# Side-chain swaps in a minibinder for Trypanosoma inosine/xanthosine triphosphatase

The target was inosine/xanthosine triphosphatase from Trypanosoma.

Target sequence: MSAEESQRGAEHRAREALRLLPEANYGVGLEGGLEEISGKWFECGWMHVVERSTGRSGLGSSARFEMSNKLMQKILVEGKELATVIDELSGQTDVRSGQGAMGILTNSYLGRAEAYSHGLIFALAPFLSDSKYWDD

Starting binder sequence: MREREREIVIAVFASDSDERFPRVVARVLARALPDGVIESSDDDGRRREYIAESGDEVIRIVIFDDREEDR

Predicted complex (target, then binder):
């Protein structure tokens, strides 16, 4: 897992969205992932926006948070998904459909939907602000 | 004439089944279109649509879920 893999996944989903809905003017893809930075692991989501008419794109991410070695051992060594690990340790089911790992791990101070909205806004920034700030 | 009315269609595809994600997209767009009306519909639990209106624009948001049938 890497930021590059997550970005490629988000781009793929954005382009797939355009294929699935031919009348769409914009395709948006969202991909959550794990990335290693300076020997530590982080979780965040990546968002990719593509405008059909021009091919222009934007990219953004949520804030990231550090993963514990305990969580990462279960993911990397035992081959478990983060959502599964959180379900097991919290005693809850289907954390993925609720507040997500972010919500559980912050004791509900910040959930996945809120964090991911930041990434979506950043990915949309080239389309939301004056074109003079962005590449042609 | 309808040629002056614009519809912006946004297709979204996500890696998880977060049921709150449609509201995330709608919230972002609602901030951009404060006069808009956001409505929702669901056509079988795998695809959701949201419609917002603002001035001369209609924004339609279609959310695809990452389900097994898409593999």
């Amino acid at each position: 897992m890497s930021a590059e893999e997550s970005q490629r996944g988000a781009e793929h989903r954005a382009r797939e969205a355009l294929r699935l809905l031919p009348e769409a003017n914009y395709g948006v893809g969202l991909e959550g992932g794990l990335e290693e930075i300076s020997g530590k692991w982080f979780e965040c989501g990546w968002m990719h926006v593509v405008e059909r008419s021009t091919g222009r794109s934007g990219l953004g991410s949520s804030a990231r948070f550090e993963m514990s070695n305990k969580l990462m051992q279960k993911i990397l060594v035992e081959g478990k998904e983060l959502a599964t690990v959180i379900d097991e340790l919290s005693g809850q089911t289907d954390v993925r459909s609720g507040q997500g790992a972010m919500g559980i791990l912050t004791n509900s101070y910040l959930g996945r939907a809120e964090a991911y909205s930041h990434g979506l806004i950043f990915a949309l920034a080239p389309f939301l602000s004056d074109s003079k700030y962005w590449d042609d | 004439m309808r040629e002056r009315e614009r519809e912006i269609v946004i297709a979204v595809f996500a890696s998880d089944s977060d049921e709150r994600f449609p509201r995330v997209v709608a919230r972002v767009l609602a901030r951009a279109l404060p006069d808009g009306v956001i409505e929702s519909s669901d056509d079988d639990g795998r695809r959701r649509e949201y419609i917002a209106e603002s001035g001369d624009e209609v924004i339609r948001i279609v959310i695809f879920d990452d389900r097994e049938e898409d593999r």

All structures and changes in binding described here were predicted by computation, and none was measured.

## F13->I and S15->A

The first design combined F13->I and S15->A and scored level with the start. On the binder's first strand, isoleucine kept the backbone hydrogen bonds to target V28 and L30 but traded contact with target L20 for A17. In the following loop, alanine met target R13 and made a backbone bond to L30. Neither swap was kept.

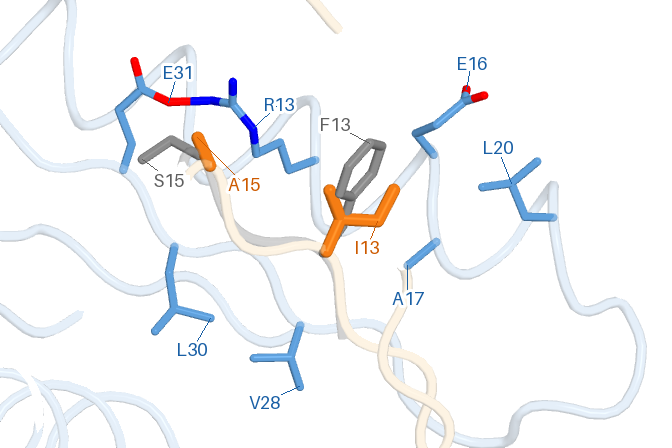
F13->I and S15->A near target R13, A17, L20 and L30, with old side chains gray, new ones orange and target residues blue. Dashes in these pictures mark polar contacts in a single prediction; a bond that most other predictions lack is treated as absent in the text.

## S15->D and D16->L

The loop swaps S15->D and D16->L also tied with the start and were dropped. Aspartate only grazed target R13 and R112, and leucine gave up the contact with target R96. Binder S17 gained a hydrogen bond to target R112, which may have offset that loss.

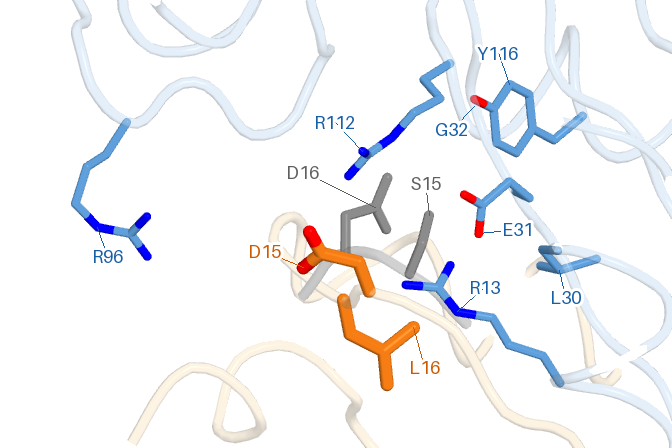
S15->D and D16->L with target R13, R96 and R112.

## I8->V, D18->E and D66->E

With I8->V, D18->E and D66->E, the design scored about the same as the start and was set aside. Each swap preserved the side chain's character. Valine still lay against target Y26, binder E18 remained at the fringe of the interface, and binder E66 kept the salt bridge to target R13.

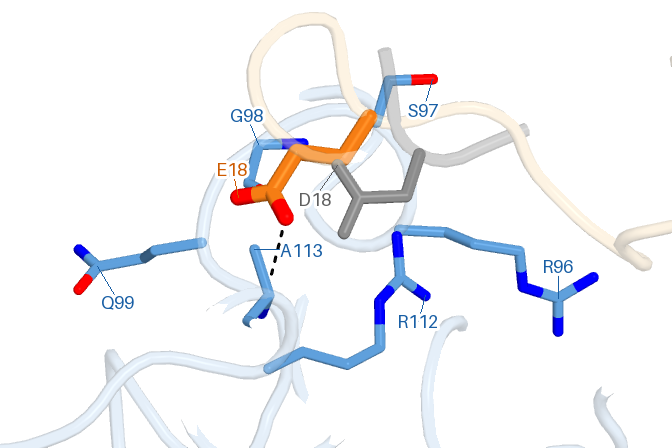
D18->E beside target R96, S97, Q99 and R112.

## V62->Y and D66->W

Pairing V62->Y with D66->W scored below the start, which remained the best design so far. Valine, on the fourth strand, had rested against target L21, and aspartate had paired with target R13. The new design could not be placed reliably, so crowding and loss of the charge pair were only possible explanations.

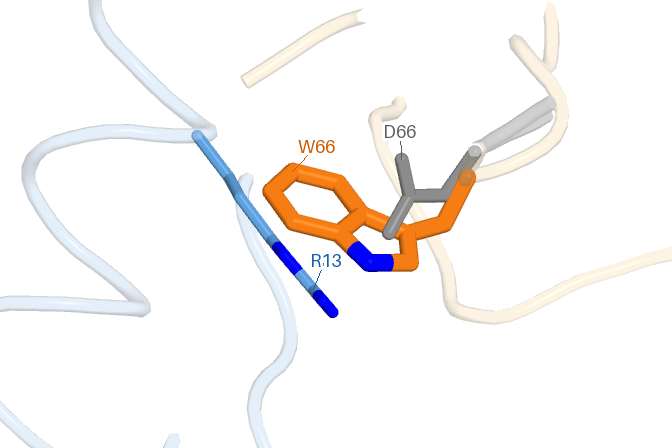
D66->W with target R13.

## V25->I and R60->Y

V25->I and R60->Y scored on a par with the start and were not retained. On the binder's helix, isoleucine touched target L120 as valine had. Tyrosine lost the arginine's salt bridge to target E23 and found no steady partner, suggesting that this bridge was dispensable here.

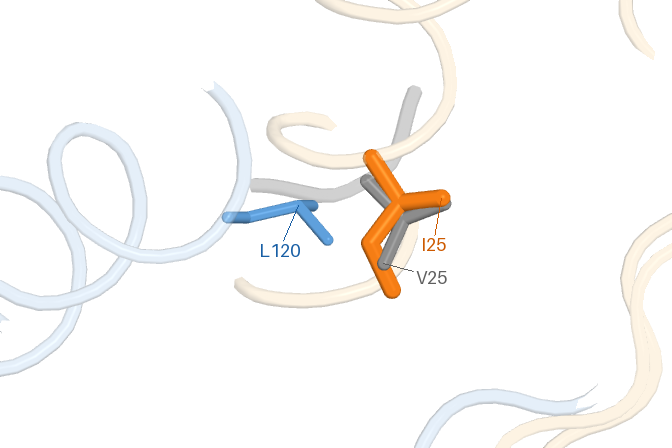
V25->I next to target L120.

## V25->I, R27->D and F64->L

A design carrying V25->I, R27->D and F64->L matched the start and went no further. Isoleucine again met target L120, while aspartate lost the arginine's faint contact with target E114. On the fourth strand, leucine touched target A17 and L20 in place of L20 and L21, so this hydrophobic patch did not seem to require a ring.

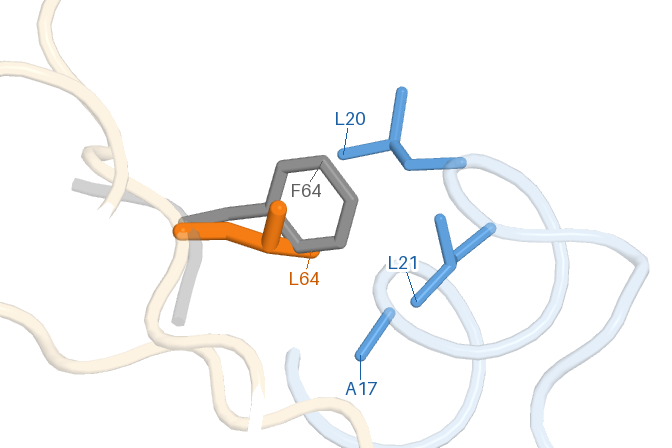
F64->L among target A17, L20 and L21.

## D18->T and F64->Y

D18->T with F64->Y scored even with the start, which stayed in place. In the loop, threonine only brushed target S97. Tyrosine lay against target L20 and hydrogen-bonded to its backbone, but lost the phenylalanine's contact with target L21, perhaps an even exchange.

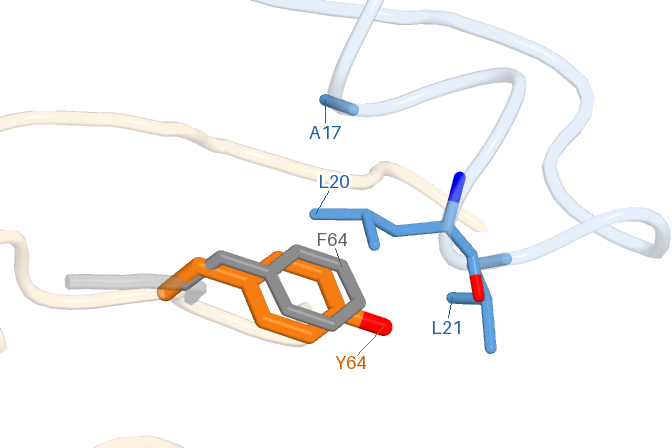
F64->Y with target A17, L20 and L21.

## I8->L, A11->D and S15->N

The combination of I8->L, A11->D and S15->N scored below the start and was discarded. No trustworthy pose emerged. Binder A11 had tucked against target A17 and L21 while its backbone paired with target Y26 and V28. Burying a charge there was a plausible cause, though the aspartate was never tested alone.

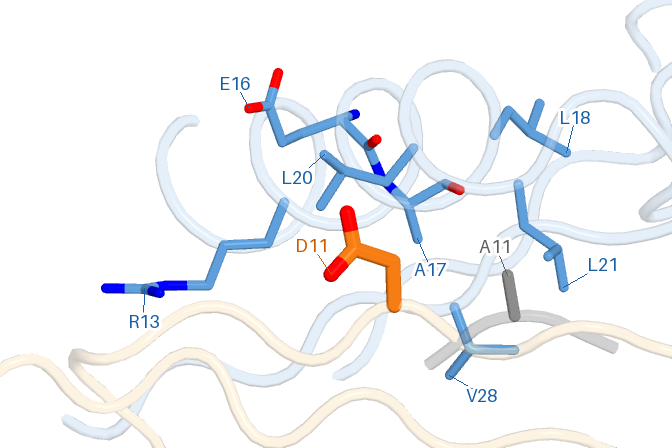
A11->D laid onto the earlier design's pose, near target A17, L21 and V28.

## V9->Y and A11->W

V9->Y and A11->W together scored below the start and were rejected. Both original residues belonged to the stretch of binder that paired with the target's backbone, with valine also touching target E23 and A24. The new pose was uncertain, but large rings may have held the strands apart, especially where only alanine's methyl group had been.

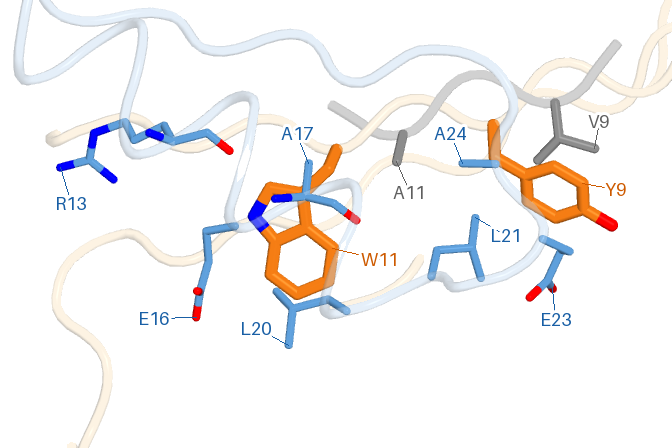
V9->Y and A11->W superimposed on the earlier design's pose, with target A17, L21, E23 and A24.

## A11->S and V24->I

The design with A11->S and V24->I scored much like the start and was not adopted. Serine kept alanine's contacts and added a hydrogen bond to the backbone of target A17, consistent with a site suited to small, uncharged residues. On the helix, isoleucine only skimmed target A113, whereas valine had packed against A113 and S117.

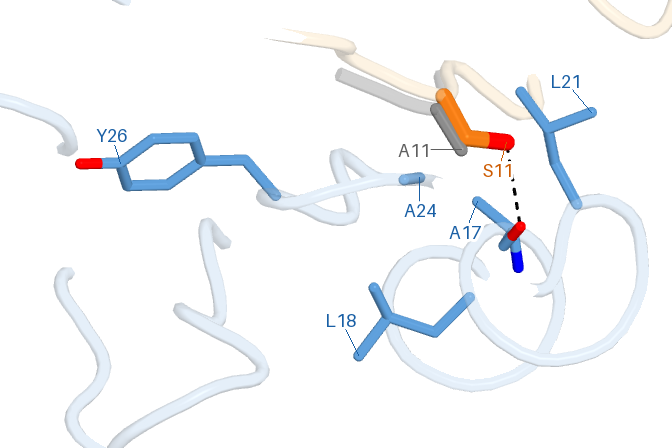
A11->S amid target A17, L21 and Y26.

## I8->T, D18->Q and V28->Y

I8->T, D18->Q and V28->Y produced another tie, leaving the start as the best design so far. Threonine still leaned on target Y26, and glutamine made no lasting contact. On the helix, tyrosine kept target S117 and I121 but lost L120, while binder L29 reached target L124.

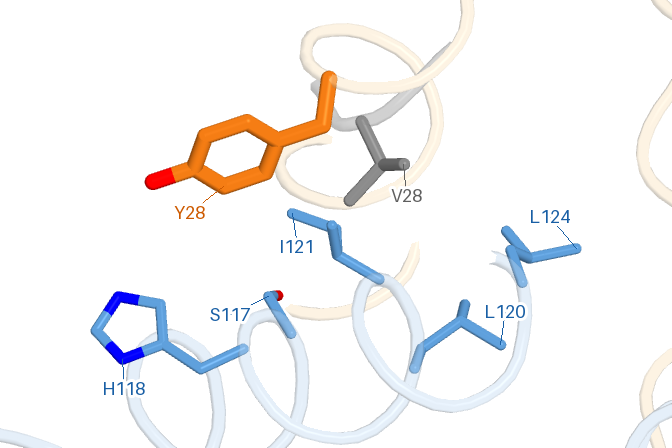
V28->Y alongside target S117, L120, I121 and L124.

## F64->Y

On its own, F64->Y scored level with the start and was not carried forward. The ring kept target L20 and lost L21, this time without a hydrogen bond. The added hydroxyl appeared to be tolerated but of no clear use.

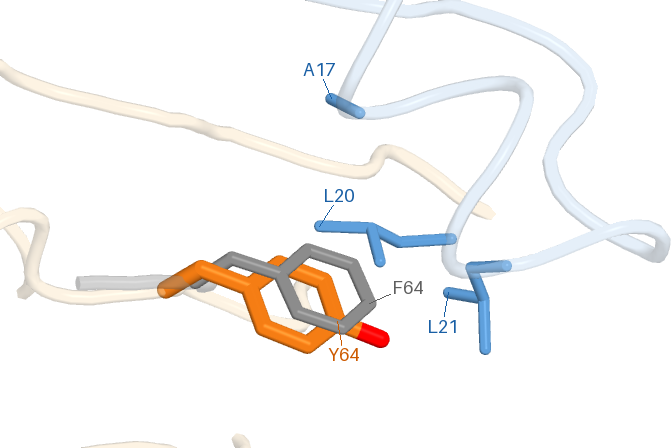
F64->Y beside target A17, L20 and L21.

## V9->I and F13->I

V9->I with F13->I scored above the start and became the best design so far. Binder I9 made the same contacts as valine. Binder I13 added target A17 while keeping R13, E16 and L20, and binder L29 gained target L124.

Isoleucine favors strand geometry and may have fitted more closely against the target helix. However, F13->I had only tied when paired with S15->A, where it missed target L20, and V9->I was never tried alone, so neither swap could take sole credit.

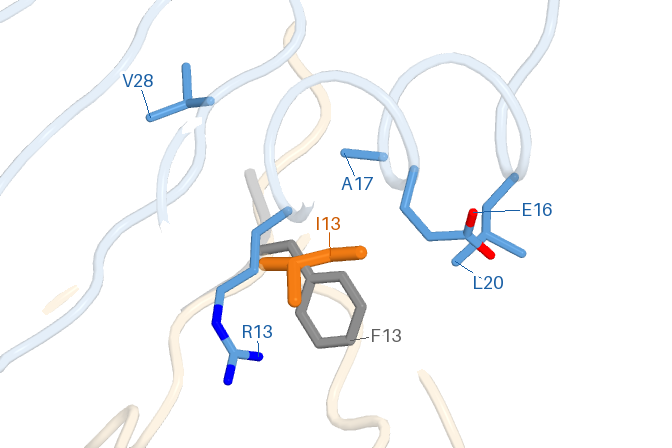
F13->I with target R13, E16, A17, L20 and V28.

## S17->I, E19->D and F64->Y

Added to that design, S17->I, E19->D and F64->Y scored above it, and all three were kept. Neither loop position held a steady target contact before or after, and tyrosine again kept target L20 but lost L21. Binder D16 gained a backbone hydrogen bond to target R112, while binder S15 lost its bond to target L30 and the binder's helix shed some packing. The loop may have shifted, but the contacts did not clearly explain the gain.

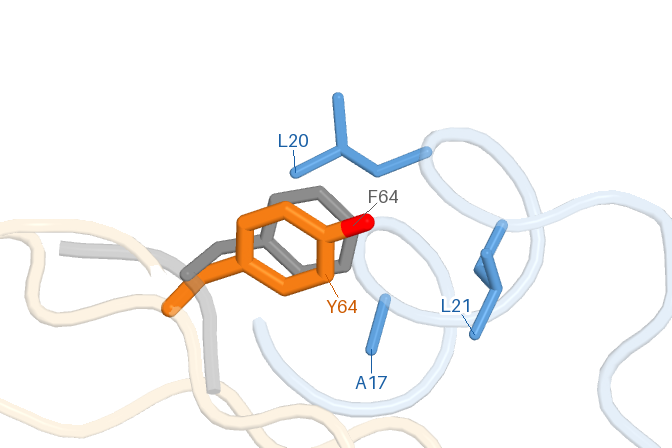
F64->Y near target A17, L20 and L21.

## D18->T

The single swap D18->T scored above the best design so far and was carried forward. Aspartate had hovered near target S97, G98, R112 and A113, whereas threonine settled against S97. Binder S15 and F21 both gained contact with target R112, and binder V12 with target L30.

A neutral, branched side chain may have helped seat the loop. The same swap had tied alongside F64->Y in the starting sequence, so its benefit probably depended on the swaps kept since.

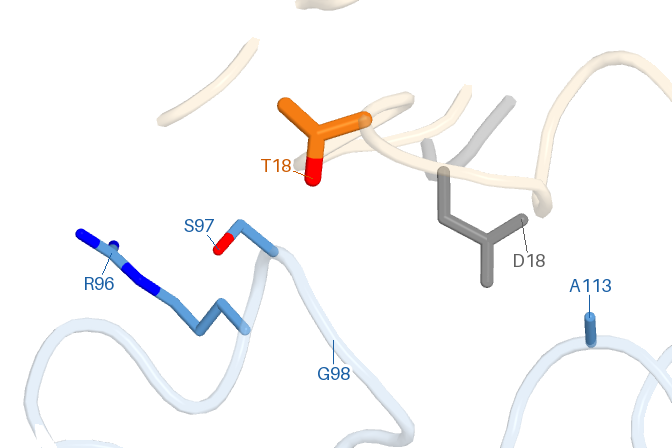
D18->T beside target R96, S97, G98 and A113.

## E7->D, D16->N and F21->W

With E7->D, D16->N and F21->W, the design scored far below the best design so far and was discarded. Binder position 7 stayed marginal, near target N25. Asparagine still touched target R96 but lacked the charge for the salt bridge. Tryptophan kept target L30, A113 and Y116 but lost R112. Binder V12 and V25 also came away from target L30, and binder L29 from target L120.

The larger ring may have displaced the helix, and the missing charge may have added to the cost, but this design could not separate the two.

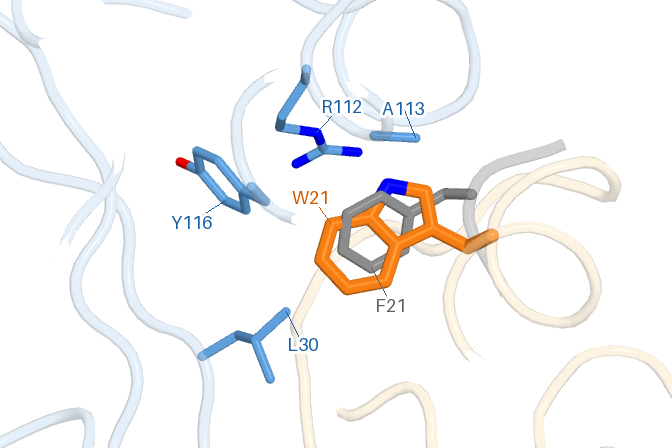
F21->W among target L30, R112, A113 and Y116.

## V9->I, F13->I, S17->I, D18->T, E19->D and F64->Y together

The best design overall carried these six swaps. It scored far above the start, and its interface was predicted with confidence.

Final binder sequence: MREREREIIIAVIASDITDRFPRVVARVLARALPDGVIESSDDDGRRREYIAESGDEVIRIVIYDDREEDR

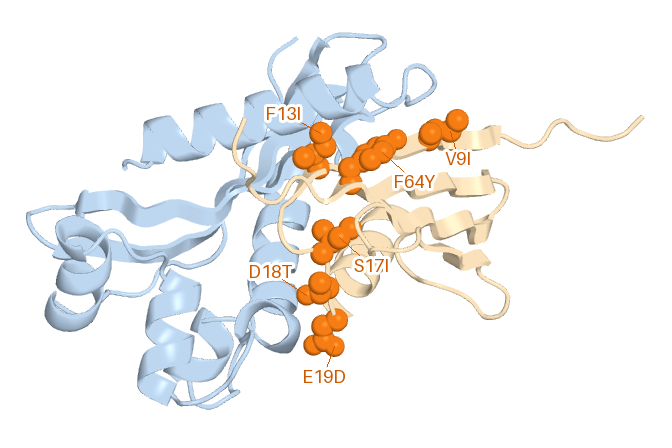
The whole final complex, with the target pale blue, the binder pale orange and side chains that differ from the start as orange spheres.

## What this target wants from a binder

The predictions favored a binder strand whose positions 9, 11 and 13 paired with the backbone of target N25, Y26, V28 and L30. Isoleucines at 9 and 13 did well together, and position 11 suited a small, uncharged residue, alanine or serine.

On the binder's helix, the favored design set F21 against target L30, R112, A113 and Y116, with aliphatic residues at 24, 25, 28 and 29 extending the packing toward target L120 and L124. In the final loop, threonine at 18 was the only swap shown to improve predicted binding when made singly, and binder D16 paired with target R96, though D16 had seemed replaceable in the starting loop. Binder V62 and a ring at 64 covered target L21 and L20, flanked by salt bridges from binder R60 to target E23 and binder D66 to target R13. Binder positions 8 and 64 tolerated several side chains.

The predictions argued against charge or bulk at binder position 11, large aromatics at 9, 62 and 66, and enlarging F21 while neutralizing D16. Each of these warnings came from combined swaps, so the share of any one residue remained uncertain.